The target is an integrase from Acidithiobacillus: MEALTNPVELVRKPRLPQGRDRRLVGDEETRLLDTCQAMNPELASIVVVATETAMRQGEIMGMTWDKVDLKRQTVTLEDTKNGEKRIVPLTTKATQILRDLPRNLDGKVWTYTQEGLRASYIKAVKKAGIEGLTFHDLRHEGTSRFFEKGLGLMQVSAITGHKDMQMLKRYTHLKPEDLVKLLG

The starting minibinder is: MIELADLPVKDLPKEDIDLFVYAFTAFMDYGGDDPELVKAVLRIFAEIMRRFAEREARKKAEKQ

Predicted structure:
Amino acid sequence: MEALTNPVELVRKPRLPQGRDRRLVGDEETRLLDTCQAMNPELASIVVVATETAMRQGEIMGMTWDKVDLKRQTVTLEDTKNGEKRIVPLTTKATQILRDLPRNLDGKVWTYTQEGLRASYIKAVKKAGIEGLTFHDLRHEGTSRFFEKGLGLMQVSAITGHKDMQMLKRYTHLKPEDLVKLLG
Amino acid sequence: MIELADLPVKDLPKEDIDLFVYAFTAFMDYGGDDPELVKAVLRIFAEIMRRFAEREARKKAEKQ
């Protein structure tokens, strides 16, 4: 009987429903940001915030100034549907971008609608000559950067997720042999 | 062998980092209640942890 997991099969990436592994490669980030800046500086700022925070599109578009703390360099996300509240750290770069934005009278950070952002982002990616880069892939990029900086599983989970952090805690103490038993 | 929470993702080979984040983000974005997604993610984590353990064992043997 072969091992419960075939190492050759796991070298190639198993397909996950919704799974994405798209990273910004080569000069794609520069091309994307330059293109966004030329189209609308707000679009460029949104893209930077997305890659620096790993926030979902809806979370970014829902930012209000009363939840942004430029001194502490944080944004607070409150998701009443899931009952989660989390504090997302901002890099100095993201903080400076936010600091330089004009203040809207309605208290929203951004003037784009979600639909307008989606349309503009798609145009920007195409214009930059980039293939297959969705807005959601920017969250993957930011998440990858957090792990590459050395943040641990639970730290990144706390920054990027909410209800899924609770689910992930179930598995934090598992060793490979425990995982094999679960799969068998 | 280490537990999943203690895996030093930064120190993994690039292909294992990419695979780890692939599984992690799919799990975190999908909502976590799909048993088939959970199994697939756990298989990926288990293989990454197994590869890590093999590399650590090899390093220990080479210190001899």

Every structure and outcome here is a computational prediction, and none comes from an experiment.

Assume the binder gets arginine in place of Lys39. Is binding predicted to drop?

Prediction: No, it stays about level. Either side chain reaches from the second helix to rest against target Leu183, and both are long and positive, which probably explains the tie. The starting design remains the current lead.

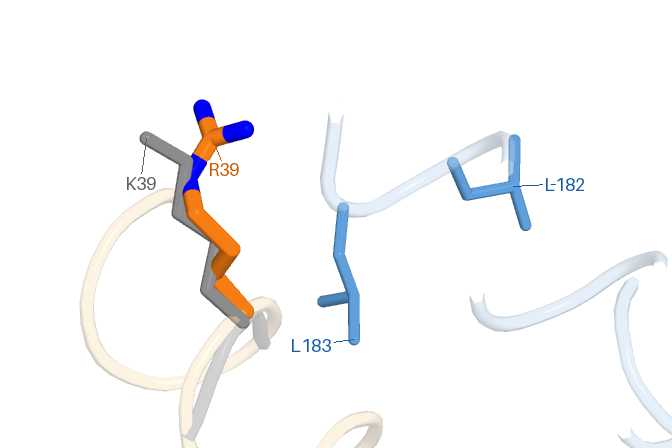
Arginine (orange) in place of Lys39 (gray), with target Leu182 and Leu183 (blue). Each close-up shows one of several predicted models, with close polar atoms joined by dashes; only those that persist from model to model count as bonds in the text.

Does asparagine in place of Asp33 raise binding?

Prediction: It doesn't; computed binding is flat. Neither residue at this first-helix position keeps a contact with the target, so the charge seems to matter little. Asp33 stays.

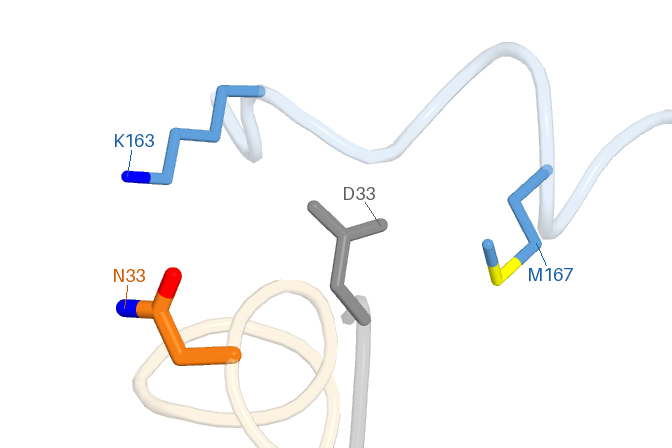
Asparagine in place of Asp33, with target Lys163 and Met167.

Are glutamine in place of Tyr22, methionine in place of Phe24 and phenylalanine in place of Val41 tolerated?

Prediction: No, modelled affinity falls sharply. In the lead's first helix, Tyr22 hydrogen-bonds to the backbone of target Pro14 and Leu16, while Phe24 nestles among target Phe147, Leu153 and Val156. Val41, on the second helix, meets target Leu16. Lost aromatic packing may hurt, but the variant cannot be placed reliably enough to tell.

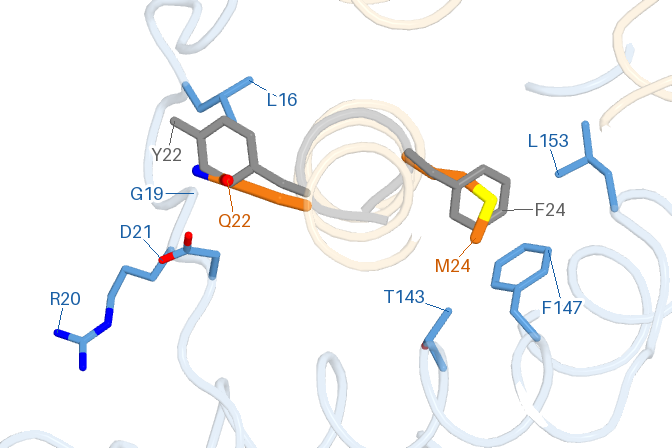
Glutamine in place of Tyr22 and methionine in place of Phe24, with target Leu16, Asp21, Phe147 and Leu153.

Suppose the chain starts with leucine in place of Met1. Does predicted binding fall?

Prediction: No, it holds about steady. Both hydrophobic residues touch target Pro176 from the binder's opening loop, and they appear interchangeable there. Met1 is kept.

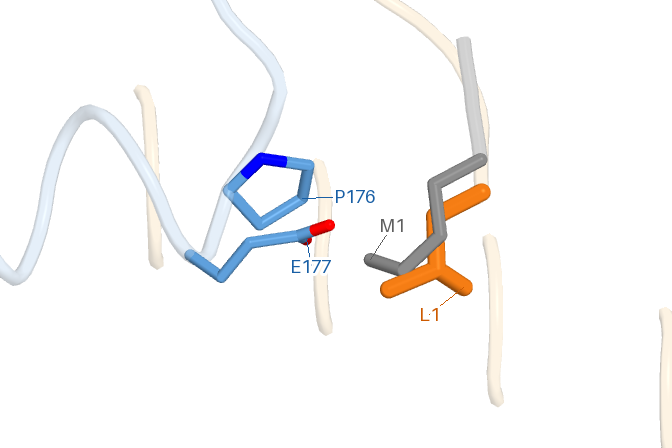
Leucine in place of Met1, with target Pro176 and Glu177.

Does tryptophan in place of Asp29 strengthen binding?

Prediction: It does, and this becomes the current lead. On the first helix, Asp29 forms salt bridges with target Arg56 and Arg139 and a hydrogen bond to His136. Tryptophan gives these up and lies against target His136, Arg139 and His140. A broad ring can pack well on arginine and histidine, which may outweigh the lost charge pairing.

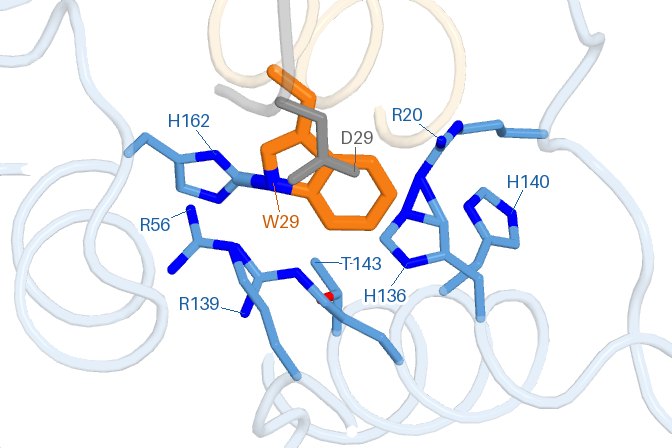
Tryptophan in place of Asp29, with target Arg56, His136, Arg139 and His140.

Can the binder take tyrosine in place of Leu37, methionine in place of Lys39 and glutamate in place of Phe45 without losing affinity?

Prediction: No, it is expected to lose a great deal, and its position on the target becomes uncertain. Of these second-helix residues, only Lys39 consistently touches the target in the lead, at Leu183. The contacts don't explain so large a loss.

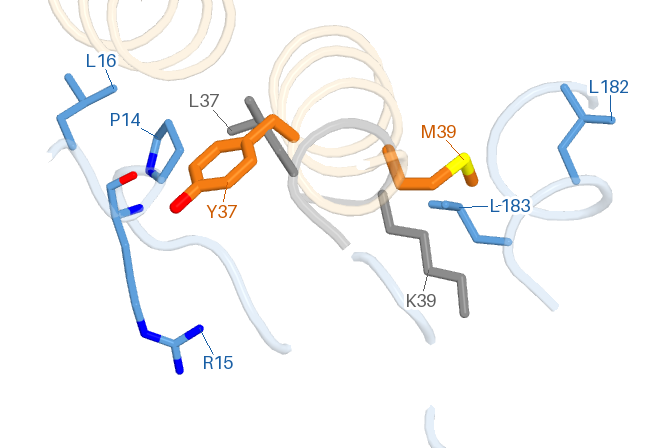
Tyrosine in place of Leu37 and methionine in place of Lys39, overlaid on the lead's pose, with target Leu16 and Leu183.

Assume alanine in place of Lys10, histidine in place of Asp18 and leucine in place of Ala46. Is binding predicted to drop?

Prediction: No, it rises, and all three mutations join the current lead. On the second helix, Leu46 reaches target Pro176, Leu179 and Val180, where alanine meets only Leu179. On the first, His18 trades a salt bridge to target Arg23 for contact with target Asp21, and removes a negative charge near target Glu148. Ala10, in the loop, still touches that glutamate. Fuller hydrophobic packing and less repulsion may both help, but this trial cannot separate them.

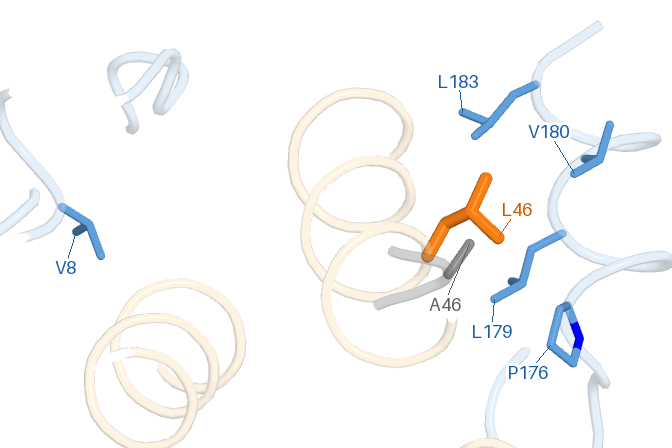
Leucine in place of Ala46, with target Pro176, Leu179 and Val180.

Do glutamate in place of Ala10, serine in place of Tyr22, alanine in place of Gly32 and asparagine in place of Met49 raise binding?

Prediction: They don't; they lower computed binding steeply. Ser22 loses tyrosine's hydrogen bonds to the target backbone and only grazes target Asp21 and His140. Glu10 brings a like charge against target Glu148, and Asn49, on the second helix, nearly lets go of target Pro176. Any of these might outweigh Ala32's firmer contact with target Met167.

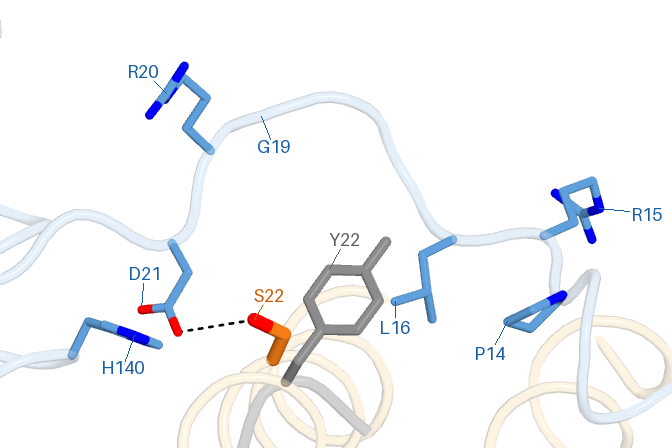
Serine in place of Tyr22, with target Pro14, Leu16, Asp21 and His140.

Are tyrosine in place of Leu4, valine in place of Ala40 and serine in place of Val41 tolerated?

Prediction: No, modelled affinity is far lower, with no dependable bound structure. In the lead, Leu4 ties the opening loop to target Leu153, Thr172 and Leu174, while Ala40 and Val41 meet target Pro14 and Leu16. Crowding at position 4 or 40 is plausible, as is lost hydrophobic contact at 41.

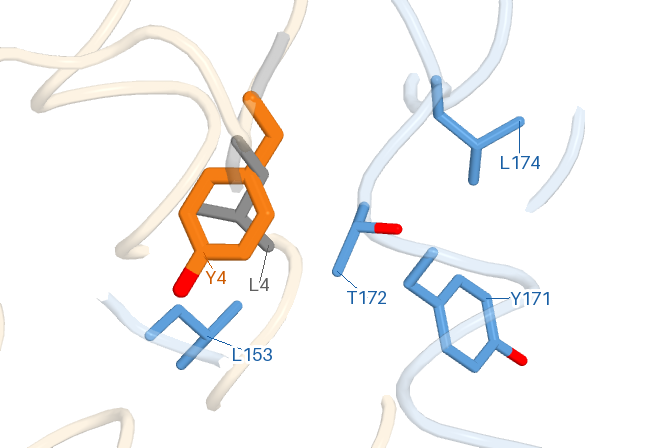
Tyrosine in place of Leu4, with target Leu153, Thr172 and Leu174.

With lysine in place of Glu15, leucine in place of Met28 and isoleucine in place of Lys39, does predicted binding fall?

Prediction: Yes, by a lot. In the lead's first helix, Glu15 has no lasting target contact, while Met28 touches target Leu168 and shares a backbone hydrogen bond with Lys163. Binder Lys39 rests on target Leu183. Branched replacements may fit less well than these flexible chains, though the variant's placement is too uncertain to say.

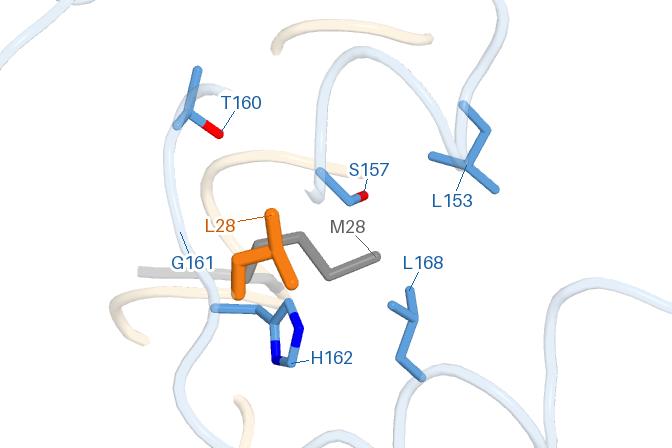
Leucine in place of Met28, overlaid on the lead's pose, with target Ser157, His162 and Leu168.

Does aspartate in place of Trp29 improve binding?

Prediction: It doesn't; computed binding weakens, so Trp29 stays. The salt bridges to target Arg56 and Arg139 return, but tryptophan's packing against target Arg139, His140, Thr143 and Thr160 goes, along with its hydrogen bond to Thr160. Covering this patch again seems worth more than pairing charges.

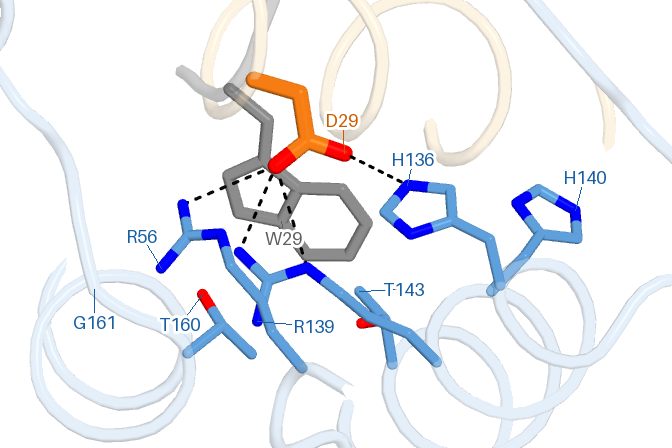
Aspartate in place of Trp29, with target Arg56, Arg139, His140 and Thr160.

Is affinity preserved with threonine in place of Tyr22, tryptophan in place of Gly31 and methionine in place of Gly32?

Prediction: No, a large loss is expected, and no clear binding arrangement emerges. Threonine probably cannot span the distance Tyr22 covers to the target backbone. The glycines, late in the first helix, only brush target Lys163 and Met167, and such bulky replacements might clash or distort the binder.

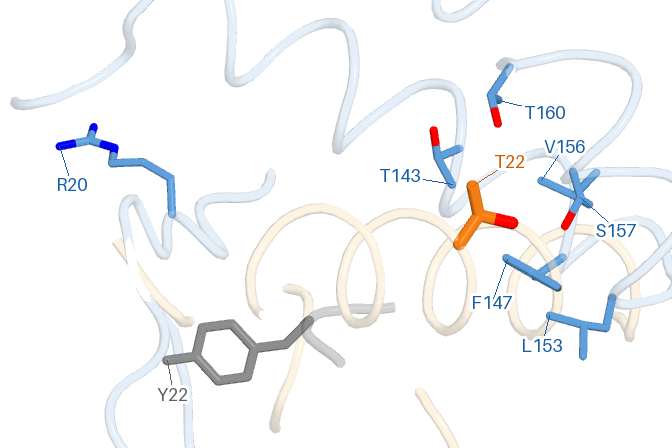
Threonine in place of Tyr22, overlaid on the lead's pose, with target Arg20, Thr143 and Phe147.

Assume lysine in place of Val9, valine in place of Phe27 and tryptophan in place of Gly31. Is binding predicted to drop?

Prediction: Yes, severely, leaving the complex poorly defined. In the lead, the loop's Val9 sits against target Phe147, and the first helix's Phe27 against target Met167 and Tyr171. Adding charge to one hydrophobic contact and shrinking the other could both hurt, as could Trp31.

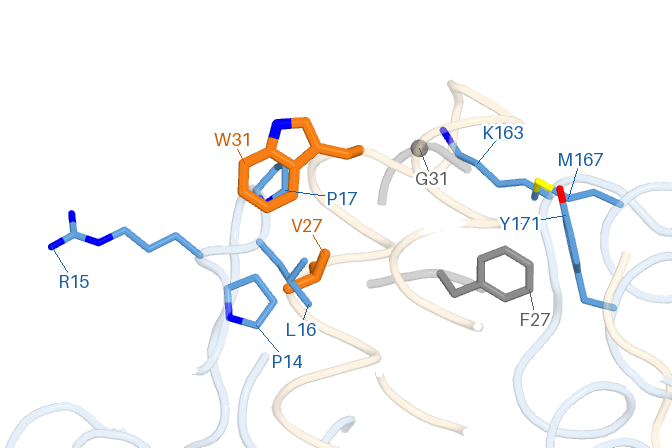
Tryptophan in place of Gly31 and valine in place of Phe27, overlaid on the lead's pose, with target Lys163, Met167 and Tyr171.

Does tyrosine in place of His18 raise binding?

Prediction: It doesn't; this mutation alone greatly lowers modelled binding. His18 lies against target Asp21, where a larger ring may not fit or may suit the acidic neighbour less. Without a trustworthy structure for the variant, that remains a guess.

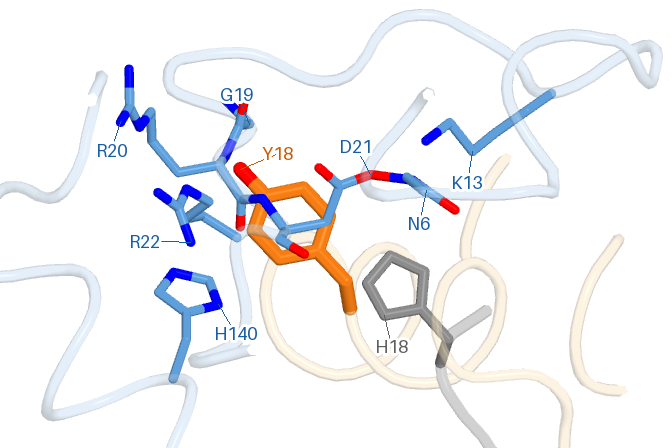
Tyrosine in place of His18, overlaid on the lead's pose, with target Arg20, Asp21 and His140.

Are serine in place of Tyr22, leucine in place of Thr25, aspartate in place of Trp29 and alanine in place of Gly32 tolerated?

Prediction: Yes, and computed affinity even improves, making this the current lead. All four sit on the first helix. Ser22 hydrogen-bonds to target Asp21 and His140. Leu25 covers target Arg139, His140 and Thr143, where threonine touches only His140. Asp29 regains its salt bridges, and Ala32 meets target Lys163.

Leu25 may take over much of tryptophan's packing, letting the binder both cover the patch and pair the charges. No trial isolates it, however. Ser22, Asp29 and Ala32 have all appeared in losing variants, so their value seems to depend on their company.

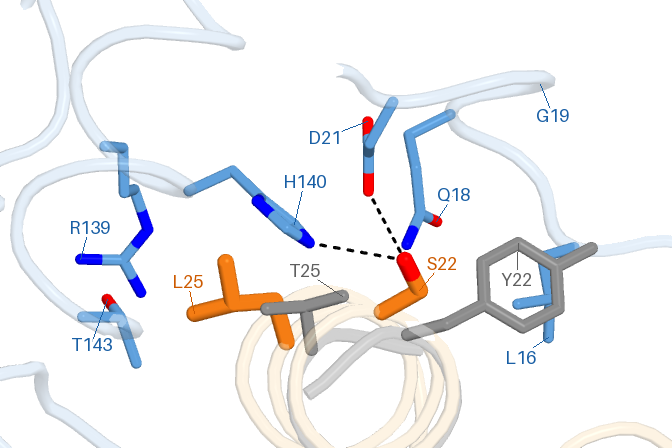
Serine in place of Tyr22 and leucine in place of Thr25, with target Asp21, Arg139, His140 and Thr143.

Given isoleucine in place of Leu4, tyrosine in place of Met28, aspartate in place of Tyr30 and isoleucine in place of Leu42, does predicted binding fall?

Prediction: Yes, it falls. Ile4 loses target Leu153, and its backbone hydrogen bond shifts from target Leu174 to Thr172. On the first helix, Asp30 gives up tyrosine's contact with target Pro17. These losses may outweigh Tyr28's new hydrogen bond to target Ser157 and Ile42's added reach from the second helix to target Leu179 and Leu182.

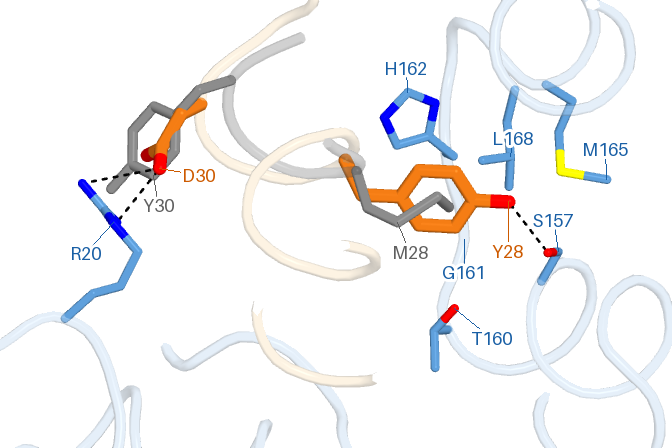
Tyrosine in place of Met28 and aspartate in place of Tyr30, with target Ser157, His162 and Leu168.

The best design overall carries Ala10, His18, Ser22, Leu25, Ala32 and Leu46, with the original Asp29 restored. It is predicted to bind far better than the start, through a confidently modelled interface: MIELADLPVADLPKEDIHLFVSAFLAFMDYGADDPELVKAVLRIFLEIMRRFAEREARKKAEKQ

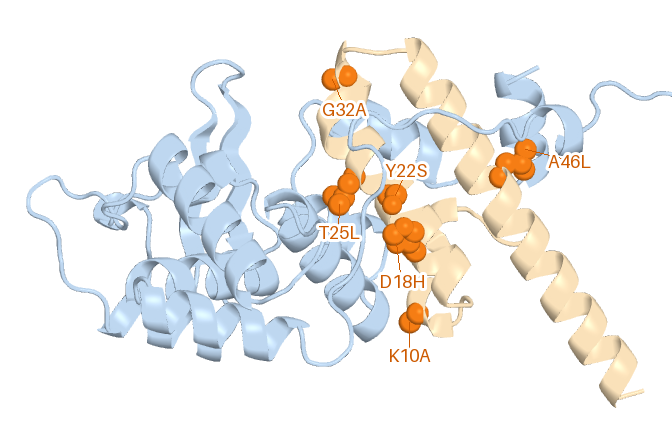
The final complex, with the target pale blue, the binder pale orange and the side chains that differ from the start as orange spheres.

So what does this target want? The predictions favor a hydrophobic face on the binder's first helix: Phe20, Val21, Phe24 and Leu25 over target His140, Thr143, Phe147 and Leu153, with Phe27 against target Met167 and Tyr171. They favor polar partners alongside it, with His18 and Ser22 at target Asp21 and His140, and Asp29 at target Arg56 and Arg139. When position 25 is threonine, tryptophan is preferred to aspartate at 29. Further out, binder Leu4 holds target Leu153, and binder Leu46 fills the hydrophobic patch around target Leu179.

The predictions disfavor tyrosine at binder position 18. More tentatively, since these mutations come only in groups, they warn against replacing Leu4, removing the rings at 24 or 27, putting tryptophan at 31, or shrinking Tyr22 without the accompanying changes at 25 and 29.